# Substitutions in a minibinder against a bacterial YcfA-like protein

A helical tyrosine is the most distinctive residue of this site on the bacterial YcfA-like protein, which also spans arginine-bearing strands and loops. The binder, 78 residues long, met the site with its second helix and the following loop. All structures and effects on binding were computed, and none was measured.

Target sequence: MWYYNFVTKRQKRLEKVRNNPKNVRFEELDQLLLEFGFKRRQPRSGSSHFIYIRGQLRLTIPMNRPHLREVYVKSVVKLLDEIENE

Starting binder: MNEKLEKLEYYLQRYKELVEDEDSEESQDEIDDVFAKFQEVALDIIEKYGLEEINLNKPNPEELEEPFNKLKEKLEAL

A model of the two together, with the target as the first chain:
Amino acid sequence: MWYYNFVTKRQKRLEKVRNNPKNVRFEELDQLLLEFGFKRRQPRSGSSHFIYIRGQLRLTIPMNRPHLREVYVKSVVKLLDEIENE
Amino acid sequence: MNEKLEKLEYYLQRYKELVEDEDSEESQDEIDDVFAKFQEVALDIIEKYGLEEINLNKPNPEELEEPFNKLKEKLEAL
Repeated sequence: MWYYNFVTKRQKRLEKVRNNPKNVRFEELDQLLLEFGFKRRQPRSGSSHFIYIRGQLRLTIPMNRPHLREVYVKSVVKLLDEIENE
Repeated sequence: MNEKLEKLEYYLQRYKELVEDEDSEESQDEIDDVFAKFQEVALDIIEKYGLEEINLNKPNPEELEEPFNKLKEKLEAL
């Protein structure tokens, strides 16, 4: 039950992002990446990019307000879908 | 489009060179910056031409050659 509940909630968040990639806030994508096991590295002073690393995977997300660029969101969704199919 | 392809190739080559050097805190910051620029250029191209099947989210430069070559091939076919 506890594994099922965690995976179901993460999957629902991923599905929400997948279905509406133009309206994704940084905090939503950040939470999703952390739930998939990515570790966030802090940018040096003046950088607007956050780096996420999980094993063989590396990606960067530029901070944008109020929403992230759609192309970055879609790129992350594709990557997370591949992780779920492992 | 040749300009963006040249930038993409430049950043890929730069990324390869940086990864081959010893990994230090100063070098890591530069590696992160160059990788982010490479991804930014690549994702702009992917978005413009609908090439979402191409995956450039790979940390090893050797793994980036195949998807880069696919992107270059598609652009040259335009």

Each candidate was made from, and compared with, the best design so far, termed the template.

## L43H

According to the model, L43H likely enhanced binding greatly. The binder's helical Leu43 had packed against target Val71 and Tyr72, and histidine did likewise. Binder Ile46 gained contact with Val71, while binder Gln39 traded hydrogen bonding to target Thr60 for packing. A polar ring may suit the neighbouring tyrosine, although the contacts did not explain so large a gain. This candidate became the template.

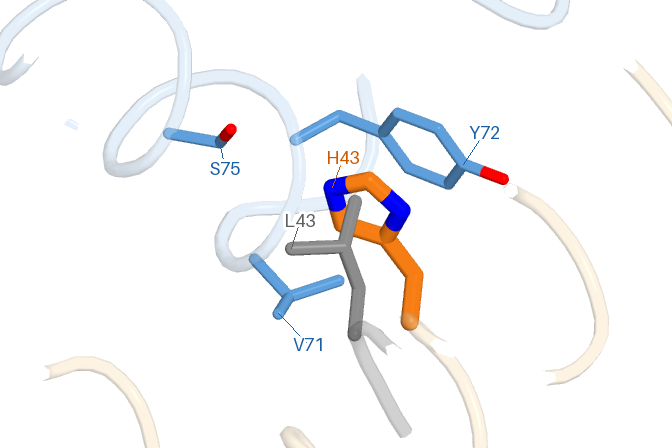
L43H beside target Val71, Tyr72 and Ser75, with the old side chain gray, the new one orange and target residues blue. Here and below, any dashes link polar atoms that lie close in one sampled model; the text follows the consensus of the predictions, so the two can differ.

## D44S, N57H and P59L

The predicted binding outlook for D44S, N57H and P59L was about neutral. On the binder's helix, Ser44 gave up the aspartate's salt bridge to target Arg69. In its loop, His57 and Leu59 formed backbone hydrogen bonds with target Arg58 and Gln56, respectively. Gains and losses may have cancelled, and the template was unchanged.

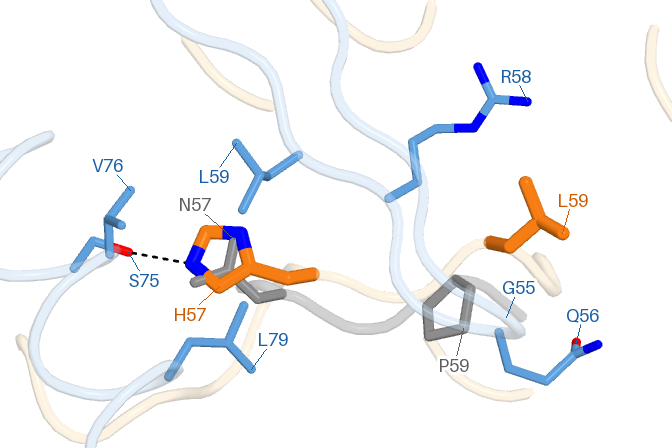
N57H and P59L near target Gln56, Arg58, Leu59, Ser75 and Leu79.

## D32Y, D33S and A36V

Carrying D32Y, D33S and A36V, the binder was predicted to attach far less firmly, and the model could not place it reliably. In the template's helix, Asp32 had formed salt bridges with target Arg41 and Arg58, Asp33 had grazed Ser45, and Ala36 had rested against His49. Removing the charge between the arginines was a plausible cause, but was not tested alone.

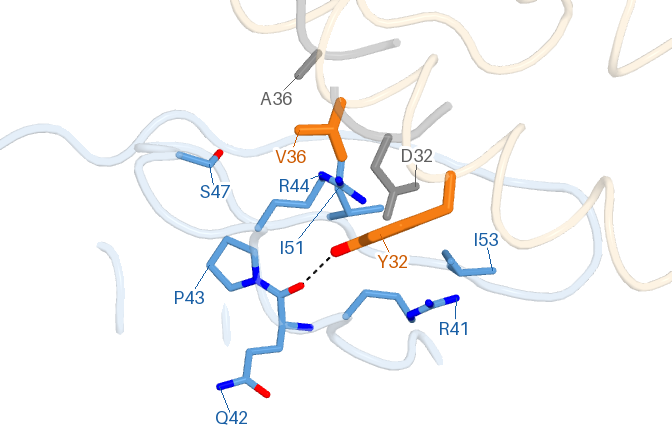
D32Y and A36V near target Arg41, Pro43, Arg44 and Ile51.

## D32E and I46L

Under D32E and I46L, predicted affinity fell sharply, and no dependable binding mode emerged. Both substitutions were conservative: glutamate kept the charge facing target Arg41 and Arg58, and leucine kept a hydrophobic group where the binder had touched Val71. Side-chain length or shape may therefore matter at either position.

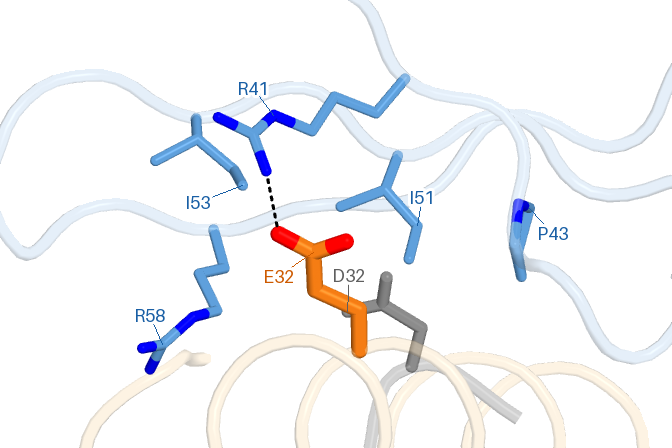
D32E near target Arg41, Ile51 and Arg58.

## D44R

The computed effect of D44R, judged against the template, was a large reduction in binding, with the binder's placement left uncertain. Binder Asp44 had paired with target Arg69, which a second arginine would be expected to repel. Since serine had been tolerated here in combination, positive charge or bulk probably mattered more than the missing salt bridge.

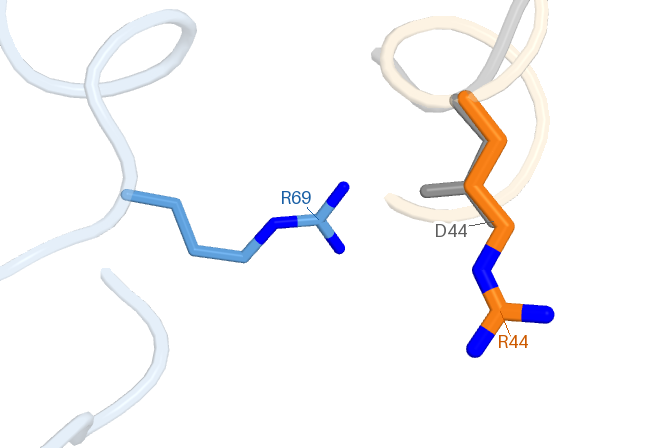
D44R opposite target Arg69.

## E40L

When E40L was applied, modelled binding dropped steeply. The binder's helical Glu40 had made only marginal contact with target His49 and Tyr72, whereas leucine packed against Pro62 and Tyr72. Contacts also shifted elsewhere, with binder Phe35 leaving target Thr60. Despite the added packing, the position appeared to prefer a polar or acidic group.

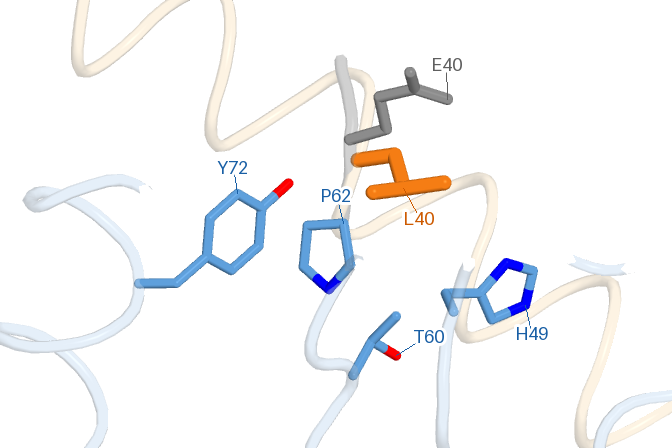
E40L among target His49, Thr60, Pro62 and Tyr72.

## D29W and F35T

The model indicated that D29W with F35T likely diminished binding greatly. Binder Trp29 lay against target Pro43 and Arg44 but could not keep the aspartate's salt bridge to Arg44. Binder Phe35 had covered the target strand from Arg58 to Thr60, which the small threonine scarcely reached. Either loss could have contributed.

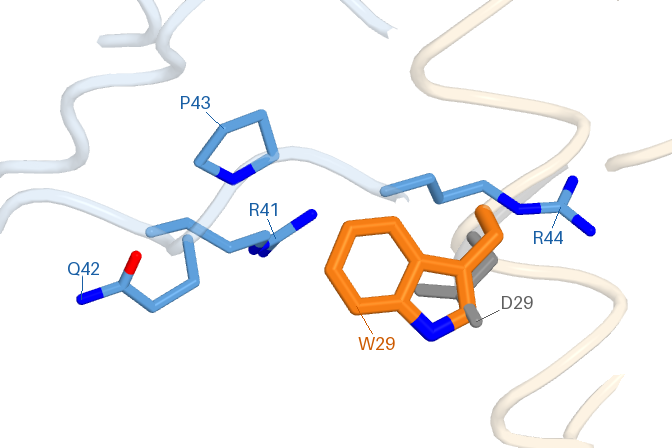
D29W beside target Arg41, Pro43 and Arg44.

## Q28E, D29E and N60K

For Q28E, D29E and N60K, the predicted outlook was positive. Binder Glu28 added a salt bridge to the glutamine's packing against target Arg41, while Glu29 stayed against Arg44 without the earlier salt bridge. In the binder's loop, Lys60 lost the asparagine's hydrogen bond to target Gln56. Extra negative charge near the arginines may have helped, though no substitution was isolated. All three entered the template.

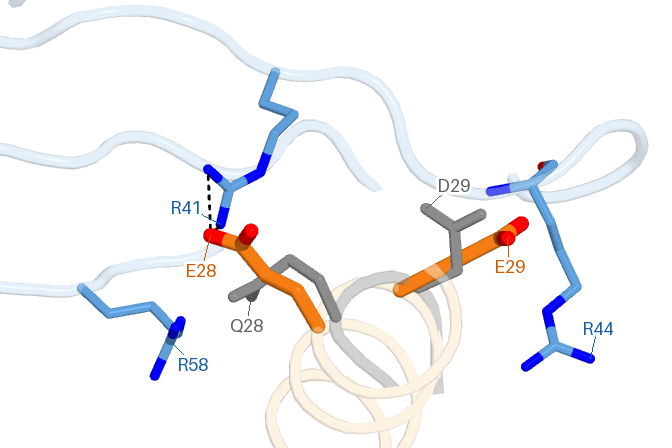
Q28E and D29E facing target Arg41, Arg44 and Arg58.

## A36M, H43V and I54Q

With A36M, H43V and I54Q, the binder was expected to hold the target much less firmly. Binder Met36 still met target His49, Val43 still met Val71 and Tyr72, and Gln54 in the loop gained a backbone hydrogen bond to Ser75. The contacts offered little explanation, although returning position 43 to an aliphatic residue may have undone the benefit of histidine.

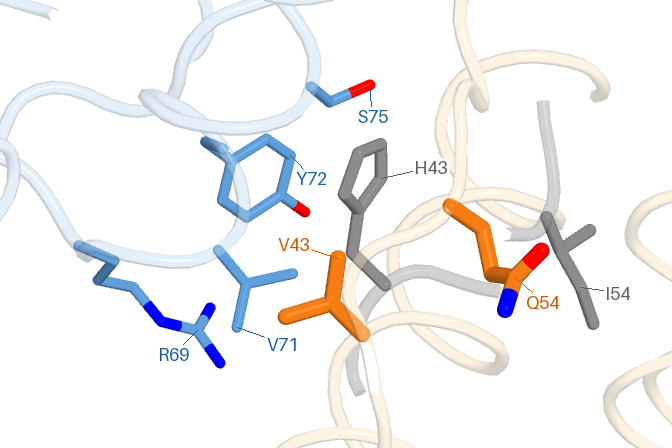
H43V and I54Q near target Val71, Tyr72 and Ser75.

## I31Q and F35Y

Computed affinity went down under I31Q and F35Y. Binder residue 31 only brushed target Arg58, before and after. Tyr35 retained the phenylalanine's packing along the strand and added a hydrogen bond to the Arg58 backbone, while binder Pro59 lost contact with target Leu57. The new bond evidently did not ensure a gain, and the cause of the decline was unclear.

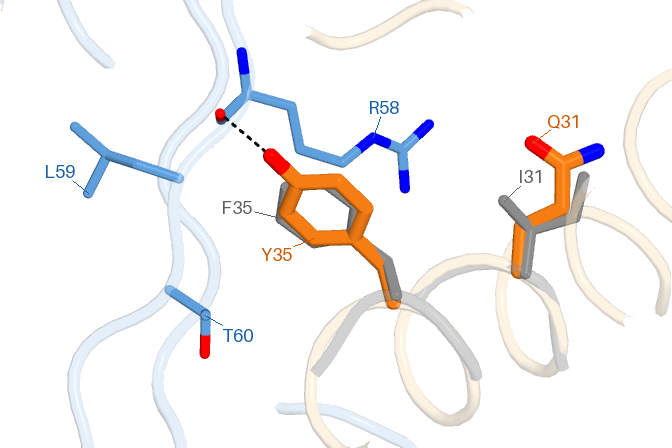
F35Y and I31Q along target Arg58, Leu59 and Thr60.

## F35L and P59Y

The modelled effect of F35L with P59Y was an improvement in binding. Binder Leu35 kept only the contact with target Arg58, and Tyr59 made no persistent contact where proline had touched Gln56 and Leu57. However, binder Gln39 and Glu40 gained backbone hydrogen bonds to target Tyr72, and binder Asn55 bonded to the Ser75 backbone. The binder may thus have settled more favorably against the target helix. Both substitutions were carried forward.

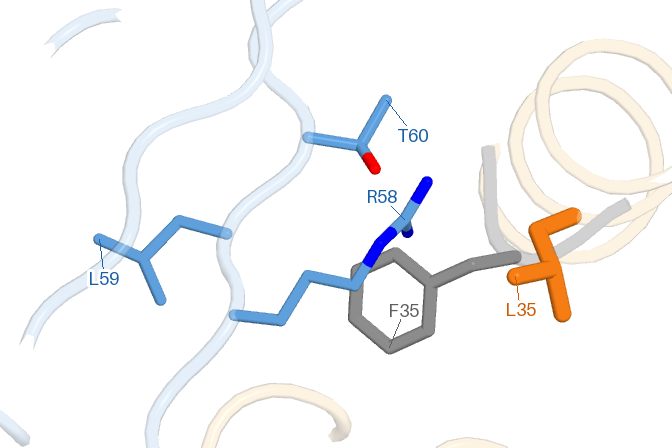
F35L beside target Arg58, Leu59 and Thr60.

## Q39S and E40D

Once Q39S and E40D were introduced, predicted binding rose. Both binder positions kept their backbone hydrogen bonds to target Tyr72. Ser39 now also bonded to it through its side chain, and Asp40 to both Tyr72 and His49. Shorter polar groups seemed to fit this close approach, consistent with the earlier result for leucine at position 40. The pair joined the template.

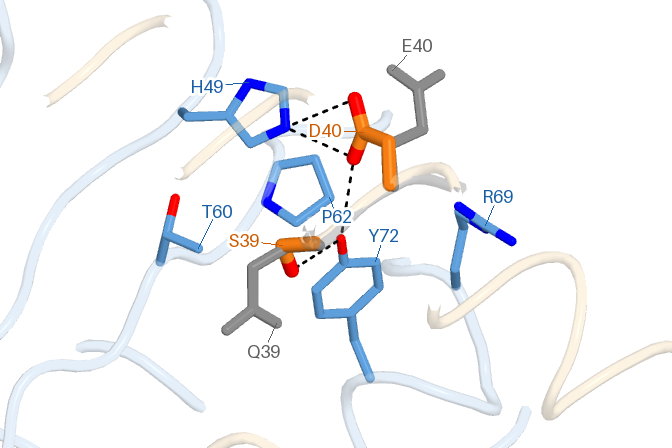
E40D and Q39S near target His49, Thr60 and Tyr72.

## D32L and E53D

By the model's account, D32L with E53D likely weakened binding substantially. Binder Leu32 lost the salt bridges to target Arg41 and Arg58 and barely reached Ile51, and binder Leu35 came away from Arg58. Loop residue 53 remained peripheral to target Lys78. This pointed to the loss of Asp32, although it was never replaced alone.

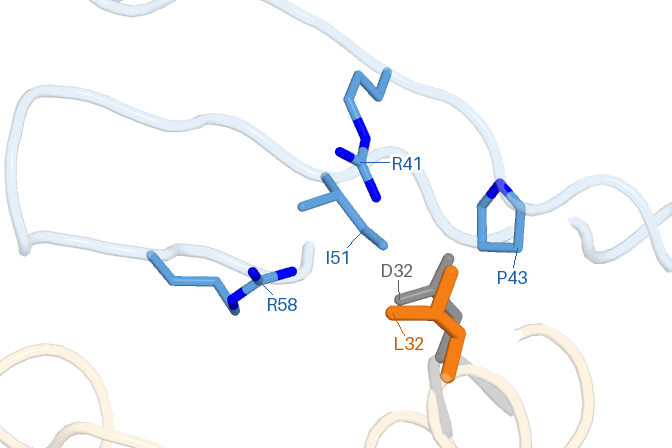
D32L among target Arg41, Pro43, Ile51 and Arg58.

## N55R

The computed outlook for N55R was strongly negative. In the binder's loop, Asn55 had packed against target Ser75 and hydrogen-bonded to its backbone. Arginine instead formed a salt bridge with target Glu82, while binder Asn57 lost its bonds to Ser75 and binder Lys58 left Glu82. The long side chain apparently gained an ion pair at the expense of the loop's fit.

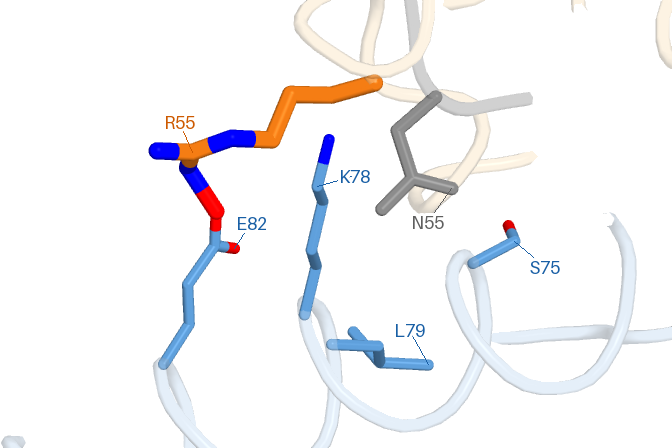
N55R near target Ser75, Lys78, Leu79 and Glu82.

## E47R

Bearing E47R, the binder was predicted to attach far more weakly, with no well-defined position on the target. Its helical Glu47 had formed a salt bridge with target Arg69 and packed against Val71. As at position 44, charge reversal probably introduced repulsion from Arg69.

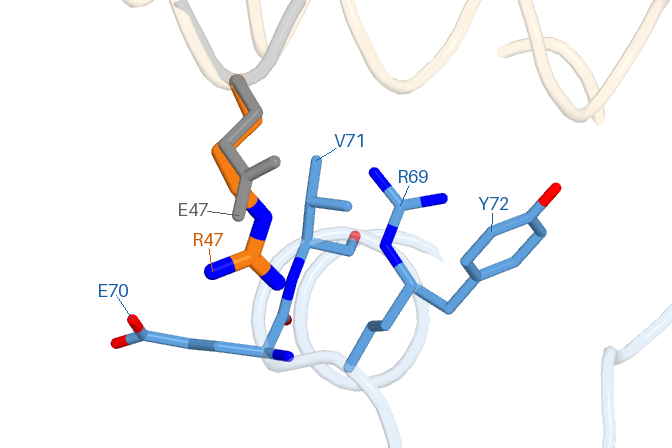
E47R, laid onto the template's pose, near target Arg69, Glu70 and Val71.

## D44P and E53R

Under D44P and E53R, expected affinity decreased markedly, and the complex could not be modelled with confidence. Proline removed the acid facing target Arg69 and may have distorted the binder's helix. Arginine placed a positive charge in the binder's loop near target Lys78, which Glu53 had only skimmed. Their contributions could not be separated.

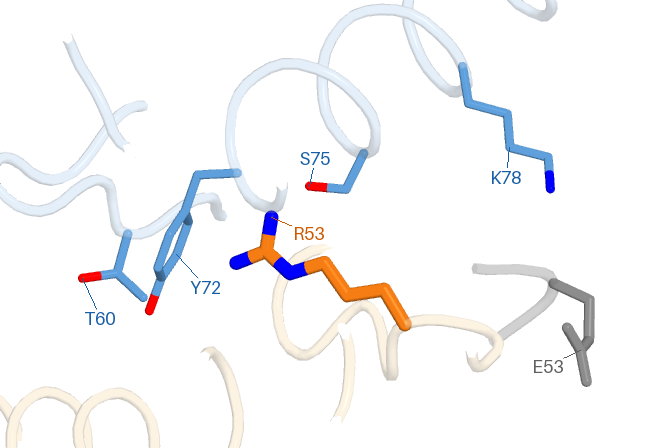
E53R, laid onto the template's pose, near target Tyr72, Ser75 and Lys78.

## Final design and preferences of the site

The best design carried Q28E, D29E, F35L, Q39S, E40D, L43H, P59Y and N60K. Its interface was predicted with confidence, and its computed binding far exceeded that of the starting binder.

Final binder: MNEKLEKLEYYLQRYKELVEDEDSEESEEEIDDVLAKFSDVAHDIIEKYGLEEINLNKYKPEELEEPFNKLKEKLEAL

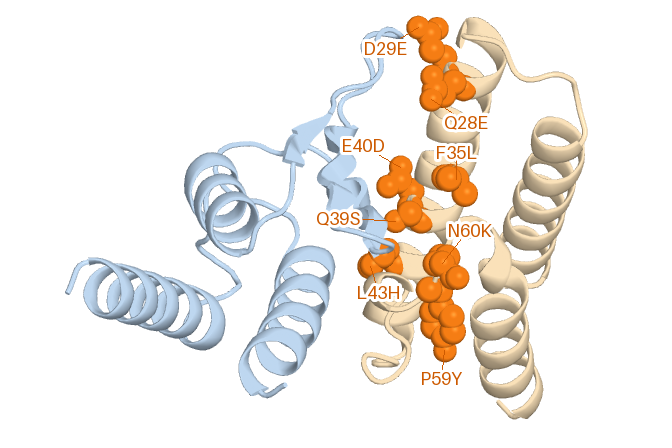
The final complex, with the target pale blue, the binder pale orange and side chains differing from the start as orange spheres.

The predictions favored a binder helix presenting acids to the target's arginines: Asp32 to Arg41 and Arg58, and Asp44 and Glu47 to Arg69. Around target Tyr72 they favored polar partners, namely short side chains at binder positions 39 and 40 and histidine at 43, all hydrogen-bonded to it in the final model. Hydrophobic packing was modest, with binder Leu35 against target Arg58, Ala36 against His49 and Ile46 against Val71. In the loop, binder Asn55 and Asn57 held target Ser75, while Glu52 and Lys58 paired with target Lys74 and Glu82.

The predictions disfavored arginine at binder positions 44, 47 and 55, leucine at 40, and every combination that replaced Asp32 or put proline at 44. An added contact was not enough to improve modelled binding, particularly when existing ones were displaced.